The target is actin-related protein 2/3 complex subunit 5: MLRAFHAALRNSPVNTKNQAVKERAQGVVLKVLTNFKSSEIEQAVQSLDRNGIDLLMKYIYKGFEKPTENSSAVLLQWHEKALAVGGLGSIIRVLTARKTV

The starting design is a 72-residue minibinder: SNEFFRYLFALATLYKYEQQGINIDDVLRAELDDEEAIKDFKKDFKKFKKIIGKKDPEARAFLRERGITIPN

The predicted pose of the binder on its target:
């Protein structure tokens, strides 16, 4: 789980405008997030640096725009843990970032 | 492709904490040192609060469908 989580975030296509590539990456990240048990989320979030938290938050917010079946509940759990680590500043950084997922 | 809806939950989260007594201006100034960027953000946040205060049914339905609760 944790290796797949880091790999999905590390390979994020933030430097391209190719929407098909971005949507595929979003699908990979969302699948990884939904495969975690609720008890494992905090450890996964705590393993991230600031850039990783900001990137995770970007994927969470994008996931709320186009949720898949039952994905909103999973995203809410991830958001809670990510926000606890990143603080309200992480929300500001996502809302003002130039590069998006 | 409506960017407002992409960030609607992020804005709703900030609004929730503001309603709980958090000074959003302090949060902004901790992350941003450009006064124009701060002004632009505050303008967008004020616009969001007007939409929520008028009980905009599209914005509230979007959040409700996703299980997200908005403070009164």
């Amino acid at each position: 789980m944790l290796r797949a989580f880091h790999a999905a975030l590390r390979n994020s296509p933030v430097n391209t405008k190719n929407q098909a590539v971005k949507e595929r990456a979003q699908g990979v990240v969302l699948k990884v997030l939904t495969n975690f048990k609720s008890s494992e989320i905090e450890q996964a979030v705590q393993s991230l640096d600031r850039n990783g938290i900001d990137l995770l938050m970007k994927y969470i917010y994008k996931g709320f725009e186009k949720p898949t079946e039952n994905s909103s509940a999973v995203l809410l759990q991830w958001h809670e843990k990510a926000l606890a680590v990143g603080g309200l500043g992480s929300i500001i950084r996502v809302l003002t970032a130039r590069k998006t997922v | 492709s409506n960017e407002f809806f992409r960030y609607l939950f992020a804005l709703a989260t900030l609004y929730k904490y503001e309603q709980q007594g958090i000074n959003i201006d302090d949060v902004l100034r901790a992350e941003l040192d450009d006064e124009e960027a701060i002004k632009d953000f505050k303008k967008d946040f004020k616009k969001f609060k007007k939409i929520i205060g008028k009980k905009d049914p599209e914005a509230r339905a979007f959040l409700r469908e996703r299980g997200i609760t908005i403070p009164n």

The site is a largely helical surface of the target. One side presents Y61, F64, L76 and H79, with charged K62 and E65 nearby. The other presents nonpolar L88, I91, I92 and L95, with R50 and R93 close by. The binder's first helix spans both sides, its second and third helices meet the area around I92, and its fourth lies by F64 and E65.

All structures and effects on binding described here come from computational prediction, and none from laboratory measurement. Each round makes one replacement in the binder and compares it with the template, the best design so far.

In round 1, the L14D variant shows greatly reduced predicted binding. L14, on the binder's first helix, nestles against the target's L88, I91 and I92, whereas with aspartate the complex cannot be modelled reliably. The likely cause is the cost of stripping water from a carboxylate among hydrocarbon side chains. Leucine stays.

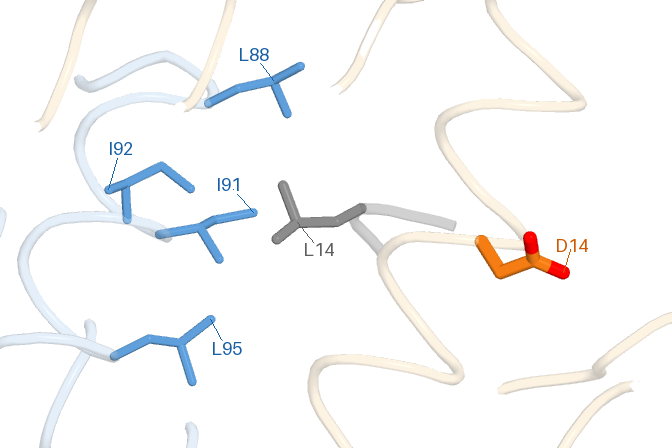
L14D, overlaid on the earlier pose beside target L88, I91, I92 and L95, with the old side chain gray, the new one orange and target residues blue. These views use one predicted model apiece and draw its polar contacts as dashes; some don't hold up in repeat predictions, and the text doesn't count them.

Following Y7K in round 2, the target is predicted to be bound about as well as by the template. On the same helix, Y7 rests against the target's V94 and L95, and lysine keeps only L95. Its long hydrocarbon stem may partly stand in for the ring. With no gain, the template is unchanged.

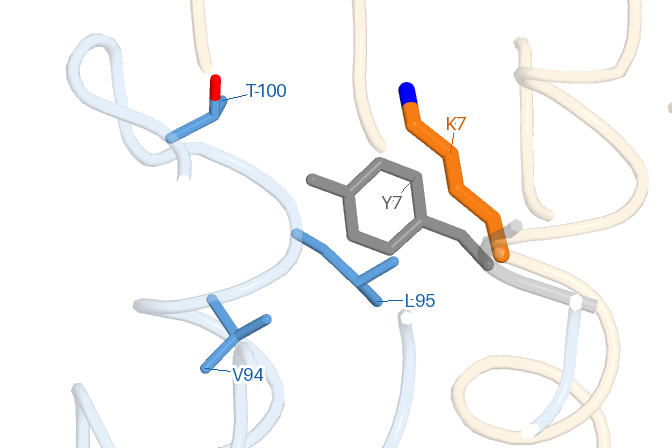
Y7K with target V94, L95 and T100.

Round 3 sets L28F against the template, and the predicted advantage goes to the template. Both side chains reach from the second helix to the target's I92, so the contacts alone do not explain the loss. A rigid ring may fit this spot less comfortably than leucine, which is retained.

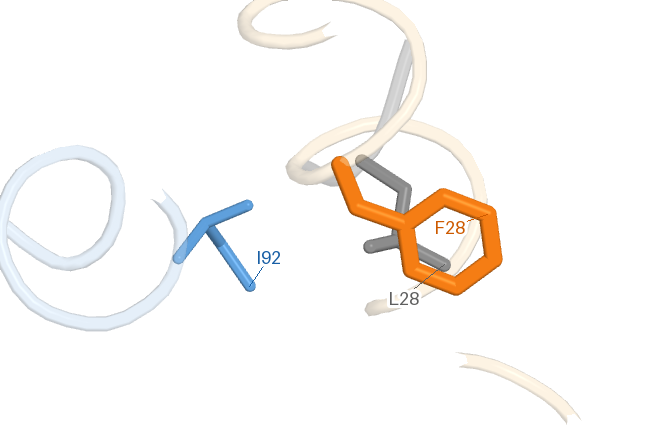
L28F with target I92.

In round 4, A10G is expected to make the binder superior to the template. A10, in the first helix, presses on the target's Y61 and L95, while glycine only grazes these and I91. Glycine usually destabilizes a helix, but removing the methyl group may let this one settle more snugly. Consistent with that, the binder's R6 and Y7 now both reach Y61. The A10G variant becomes the template.

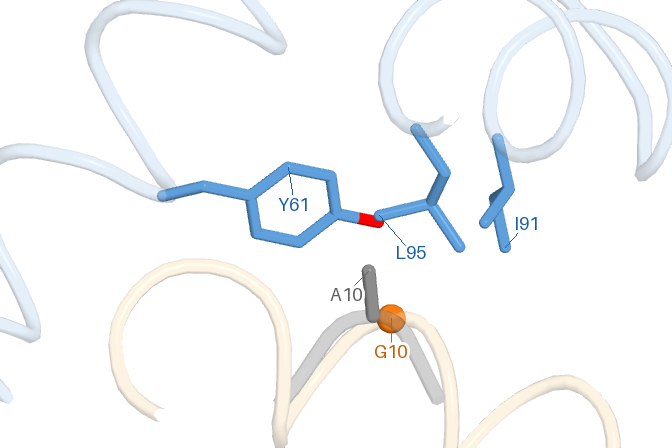
A10G with target Y61, I91 and L95.

Round 5 returns to Y7K, and this time the variant shows reduced predicted binding. Tyrosine now touches the target's Y61, V94 and L95, and lysine again holds only L95. A new salt bridge from binder D34 to target R98 does not make up the difference. A once neutral replacement has become costly, perhaps because tyrosine does more in the G10 background.

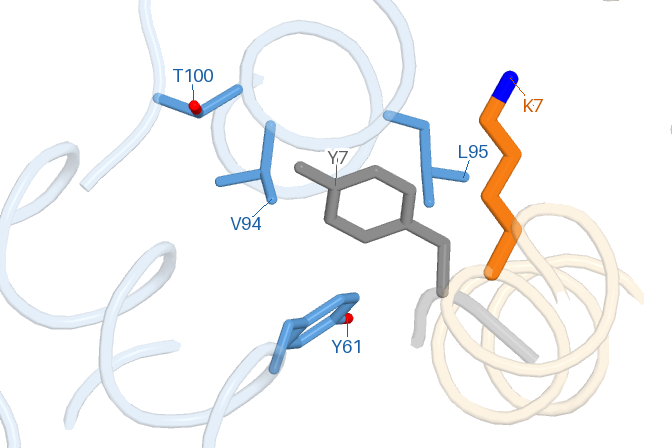
Y7K with target Y61, V94, L95 and T100.

With E31H in round 6, the target is predicted to be bound far more weakly than by the template. From the second helix, E31 forms salt bridges with the target's R50 and R93 and lies against G89 and I92. Histidine preserves the packing but, being mostly uncharged, loses the bridges, which probably accounts for much of the drop. Glutamate stays.

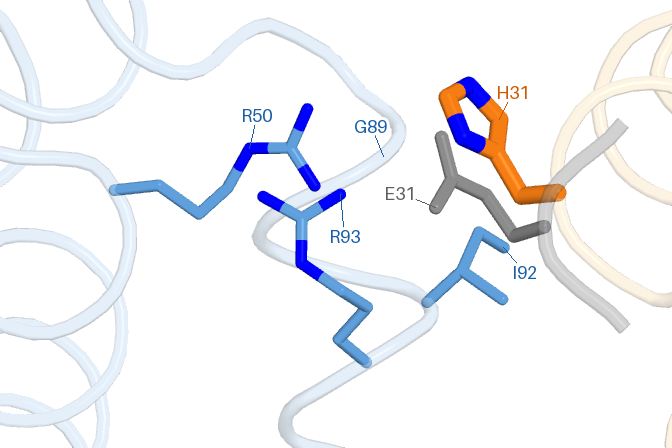
E31H with target R50, G89, I92 and R93.

Round 7 compares F62W with the template, which comes out ahead in predicted binding. F62, on the fourth helix, touches the target's F64 and E65, but tryptophan meets only F64. The binder's R6 also leaves K62, and its R66 leaves S72, suggesting that the larger ring disturbs its neighbours.

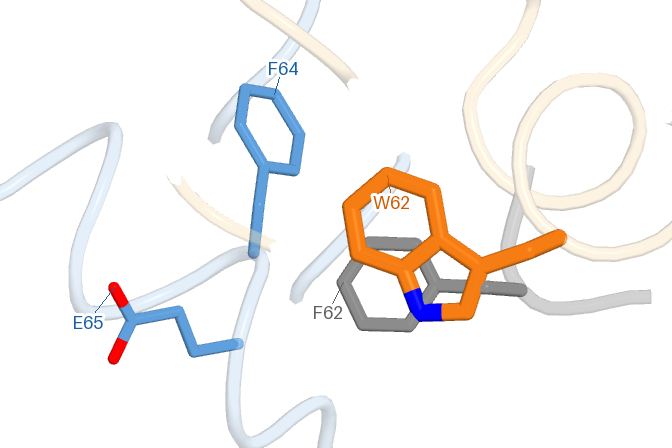
F62W with target F64 and E65.

Y7V, in round 8, is expected to leave the binder inferior to the template. Valine gives up the target's Y61 and V94 and scarcely reaches L95. Binder N2 gains a contact with E65 while F62 loses one. A short, branched side chain apparently cannot span the surface that tyrosine covers.

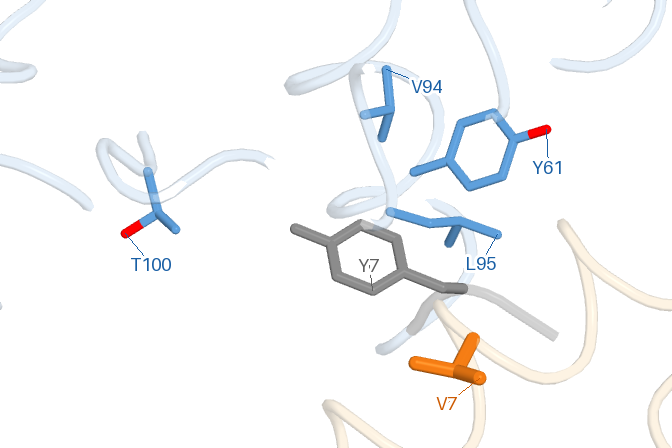
Y7V with target Y61, V94, L95 and T100.

In round 9, the T13V variant shows weaker predicted binding. T13 sits on the first helix against the target's H79 and I91, and valine keeps only I91. The two side chains are nearly the same shape, so threonine's hydroxyl may be a better neighbour for the polar histidine than a methyl group is. Threonine remains.

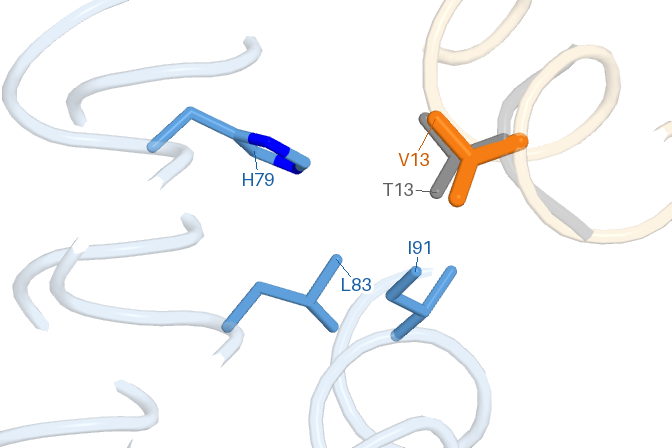
T13V with target H79, L83 and I91.

Following R6K in round 10, the target is predicted to be bound less well than by the template. R6, early in the first helix, lies along the target's Y61 and K62 and forms a salt bridge with E65. Lysine merely touches E65, without the bridge. Arginine's broad, flat guanidinium group seems to offer more than charge, enough to outweigh its closeness to the positive K62.

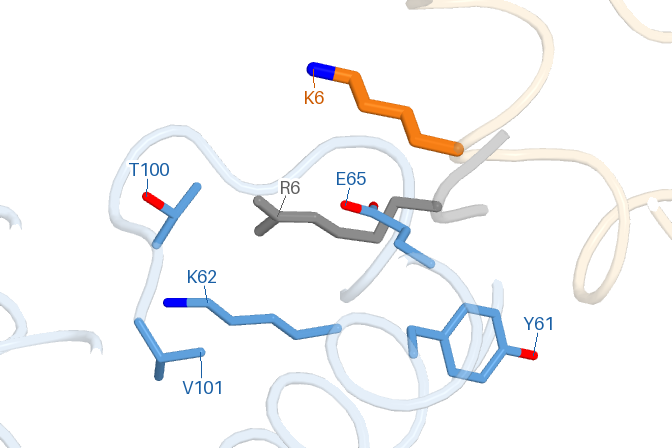
R6K with target Y61, K62, E65, T100 and V101.

Round 11 weighs Y7W against the template, and predicted binding favors the template. Despite its size, tryptophan contacts only the target's L95, missing Y61 and V94, and binder L32 loses its contact with T96. Extra aromatic surface presumably helps only if it can lie against the target.

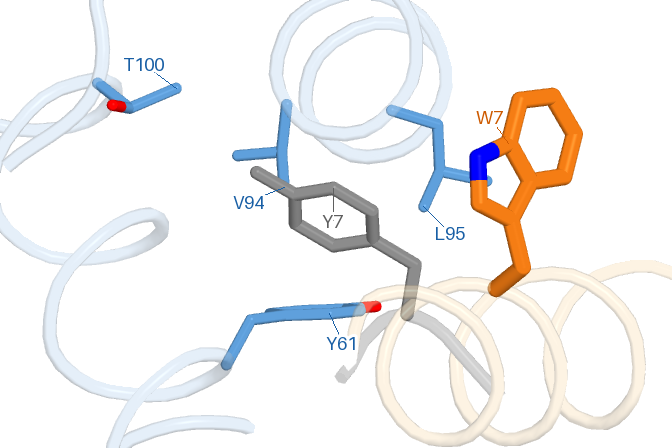
Y7W with target Y61, V94, L95 and T100.

In round 12, E31Q is expected to make the binder far inferior to the template. Glutamine has nearly the shape of glutamate, still packs against the target's G89 and I92, and even forms a hydrogen bond with R93. The salt bridges to R50 and R93 are gone, however. Taken with E31H, this points to negative charge as the property that matters here.

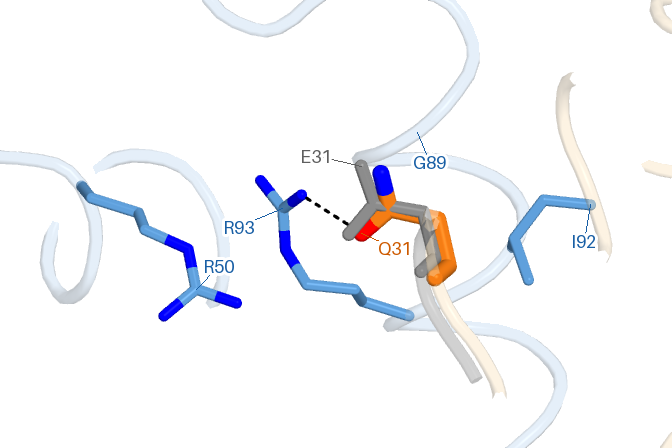
E31Q with target R50, G89, I92 and R93.

The F62L variant of round 13 shows sharply reduced predicted binding. Where phenylalanine meets the target's F64 and E65, leucine makes no lasting contact. Nearby, binder R66 loses its packing against F64 and its hydrogen bond to the E65 backbone. With both a larger and a smaller side chain faring worse, phenylalanine appears well sized to seat the fourth helix.

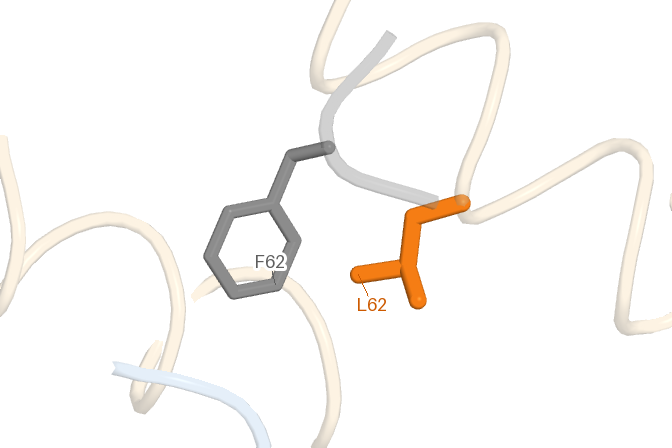
F62L, with the old binder overlaid on the new pose and no target residue near enough to draw.

After L11K in round 14, the target is predicted to be bound more weakly than by the template. In the template, L11 on the first helix leans against the target's L95, which lysine only brushes. Binder R6 also loses Y61. A flexible, charged side chain is probably a poor cover for this nonpolar spot, and it is not adopted.

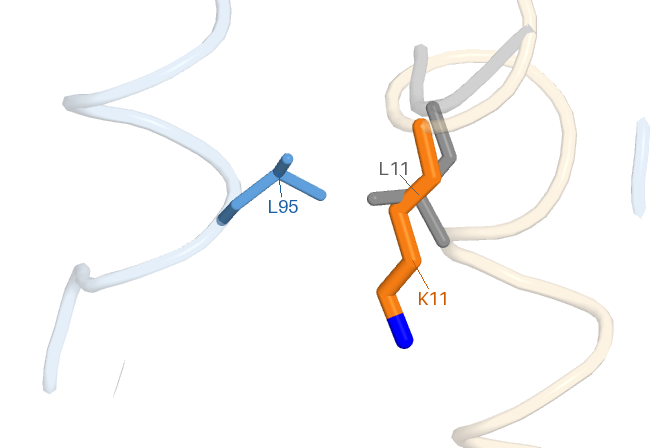
L11K with target L95.

Round 15 pits F41L against the template, with the predicted advantage to the template. From the third helix, either residue reaches the target's I92, L95 and T96. The losses lie elsewhere: binder L11 leaves L95 and L14 leaves L88 and I92, although V27 and A37 gain contacts. The ring may therefore brace the surrounding nonpolar cluster.

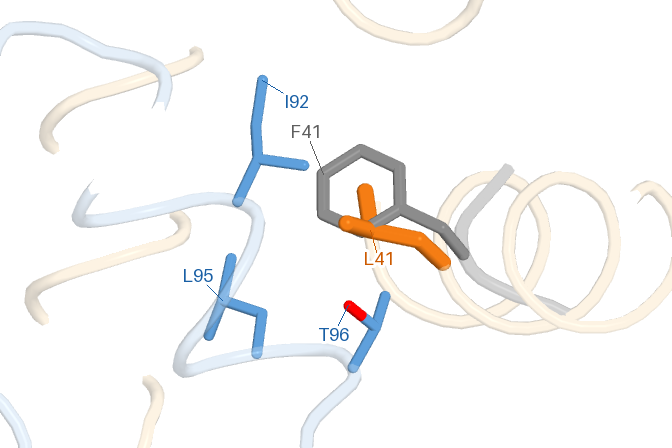
F41L with target I92, L95 and T96.

Y7F, in round 16, is expected to make the binder inferior to the template. Removing just the hydroxyl leaves the ring on the target's L95 but out of touch with Y61 and V94. No hydrogen bond is evident for Y7, so the hydroxyl may contribute reach or help orient the ring. Tyrosine stays, since none of the alternatives reproduces its contacts.

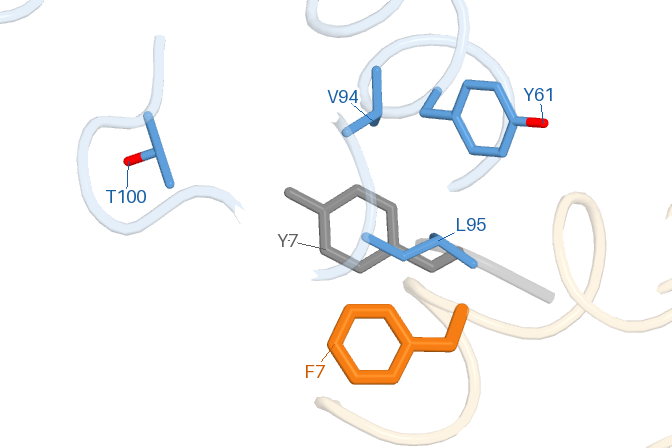
Y7F with target Y61, V94, L95 and T100.

In round 17, the L11F variant shows improved predicted binding. Like leucine, phenylalanine packs against the target's L95, so no new partner explains the gain. A broader nonpolar face may cover L95 more fully, which would also fit the poorer result with lysine. This variant, carrying both A10G and L11F, becomes the template.

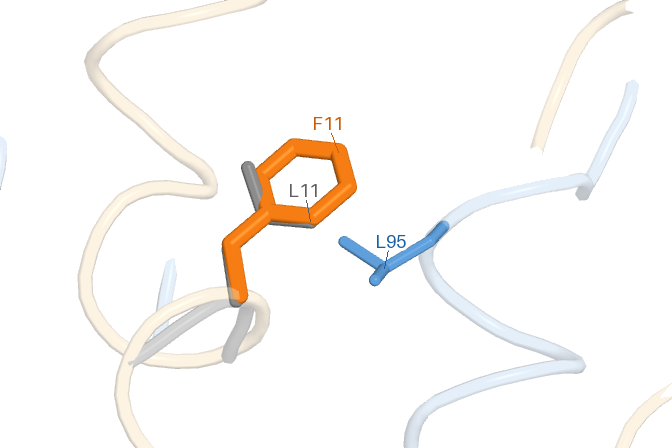
L11F with target L95.

Following a repeat of T13V in round 18, the target is predicted to be bound far less well than by the new template. Valine again keeps the target's I91 and loses H79. Binder R66 shifts from P67 and S72 toward L76, and E3 gains a backbone hydrogen bond to E65. The preference for threonine holds in both backgrounds, though the contacts do not establish why the penalty grows.

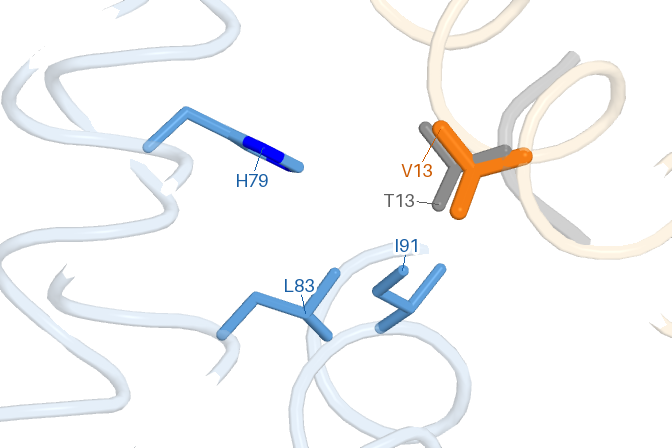
T13V with target H79, L83 and I91.

Round 19 tests F9H against the template, and the template leads in predicted binding. F9, on the first helix, sits among the target's Y61, F64, L76 and H79. Histidine keeps the ring-bearing partners but loses L76, and binder F62 slips off F64. The smaller, more polar ring probably fills this largely nonpolar pocket less well, and phenylalanine is kept.

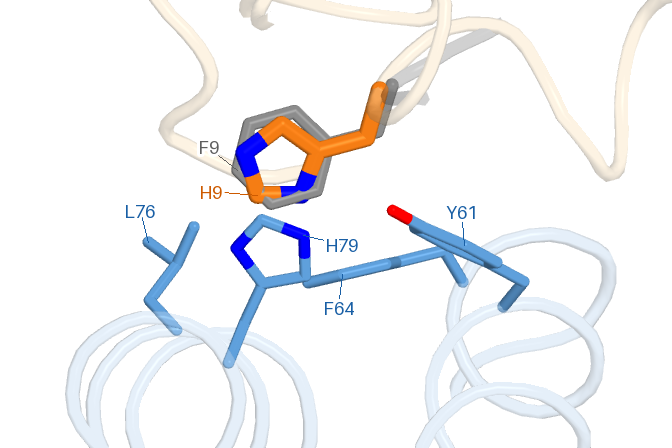
F9H with target Y61, F64, L76 and H79.

The best design overall is the template from round 17, which carries A10G and L11F. Its interface is modelled with confidence, and it is predicted to bind far better than the starting design.

Its sequence is: SNEFFRYLFGFATLYKYEQQGINIDDVLRAELDDEEAIKDFKKDFKKFKKIIGKKDPEARAFLRERGITIPN

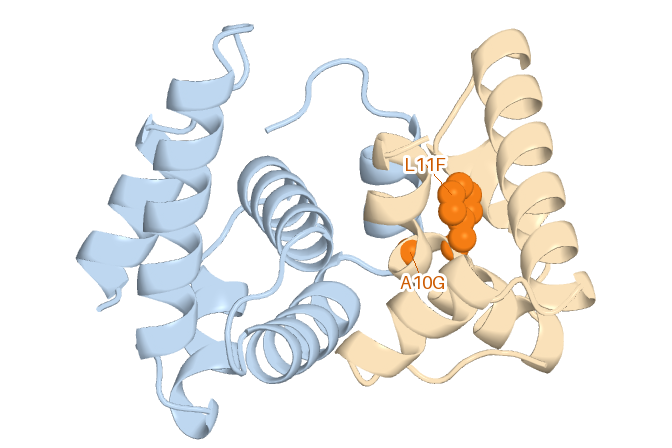
The whole final complex, with the target pale blue, the binder pale orange and the changed positions, A10G and L11F, as orange spheres.

For this target, the predictions favor a first helix that lies close to the surface and covers its nonpolar patches. In the binder, that means F9 in the pocket by target Y61 and F64, glycine rather than alanine at position 10, F11 over L95, and L14 against L88, I91 and I92. Y7 spans Y61, V94 and L95, while T13 suits the boundary between polar H79 and nonpolar I91. On the other helices, leucine is preferred at position 28 and phenylalanine at 41 and 62.

Charged residues are favored where the target offers a partner: binder E31 opposite R93, and binder R6 opposite E65. The predictions argue against neutralizing position 31, placing charge at 11 or 14, shrinking the rings at 9, 41 or 62, or adding bulk at 7, 28 or 62. Even close substitutes, such as lysine for R6, phenylalanine for Y7 or valine for T13, are expected to weaken binding.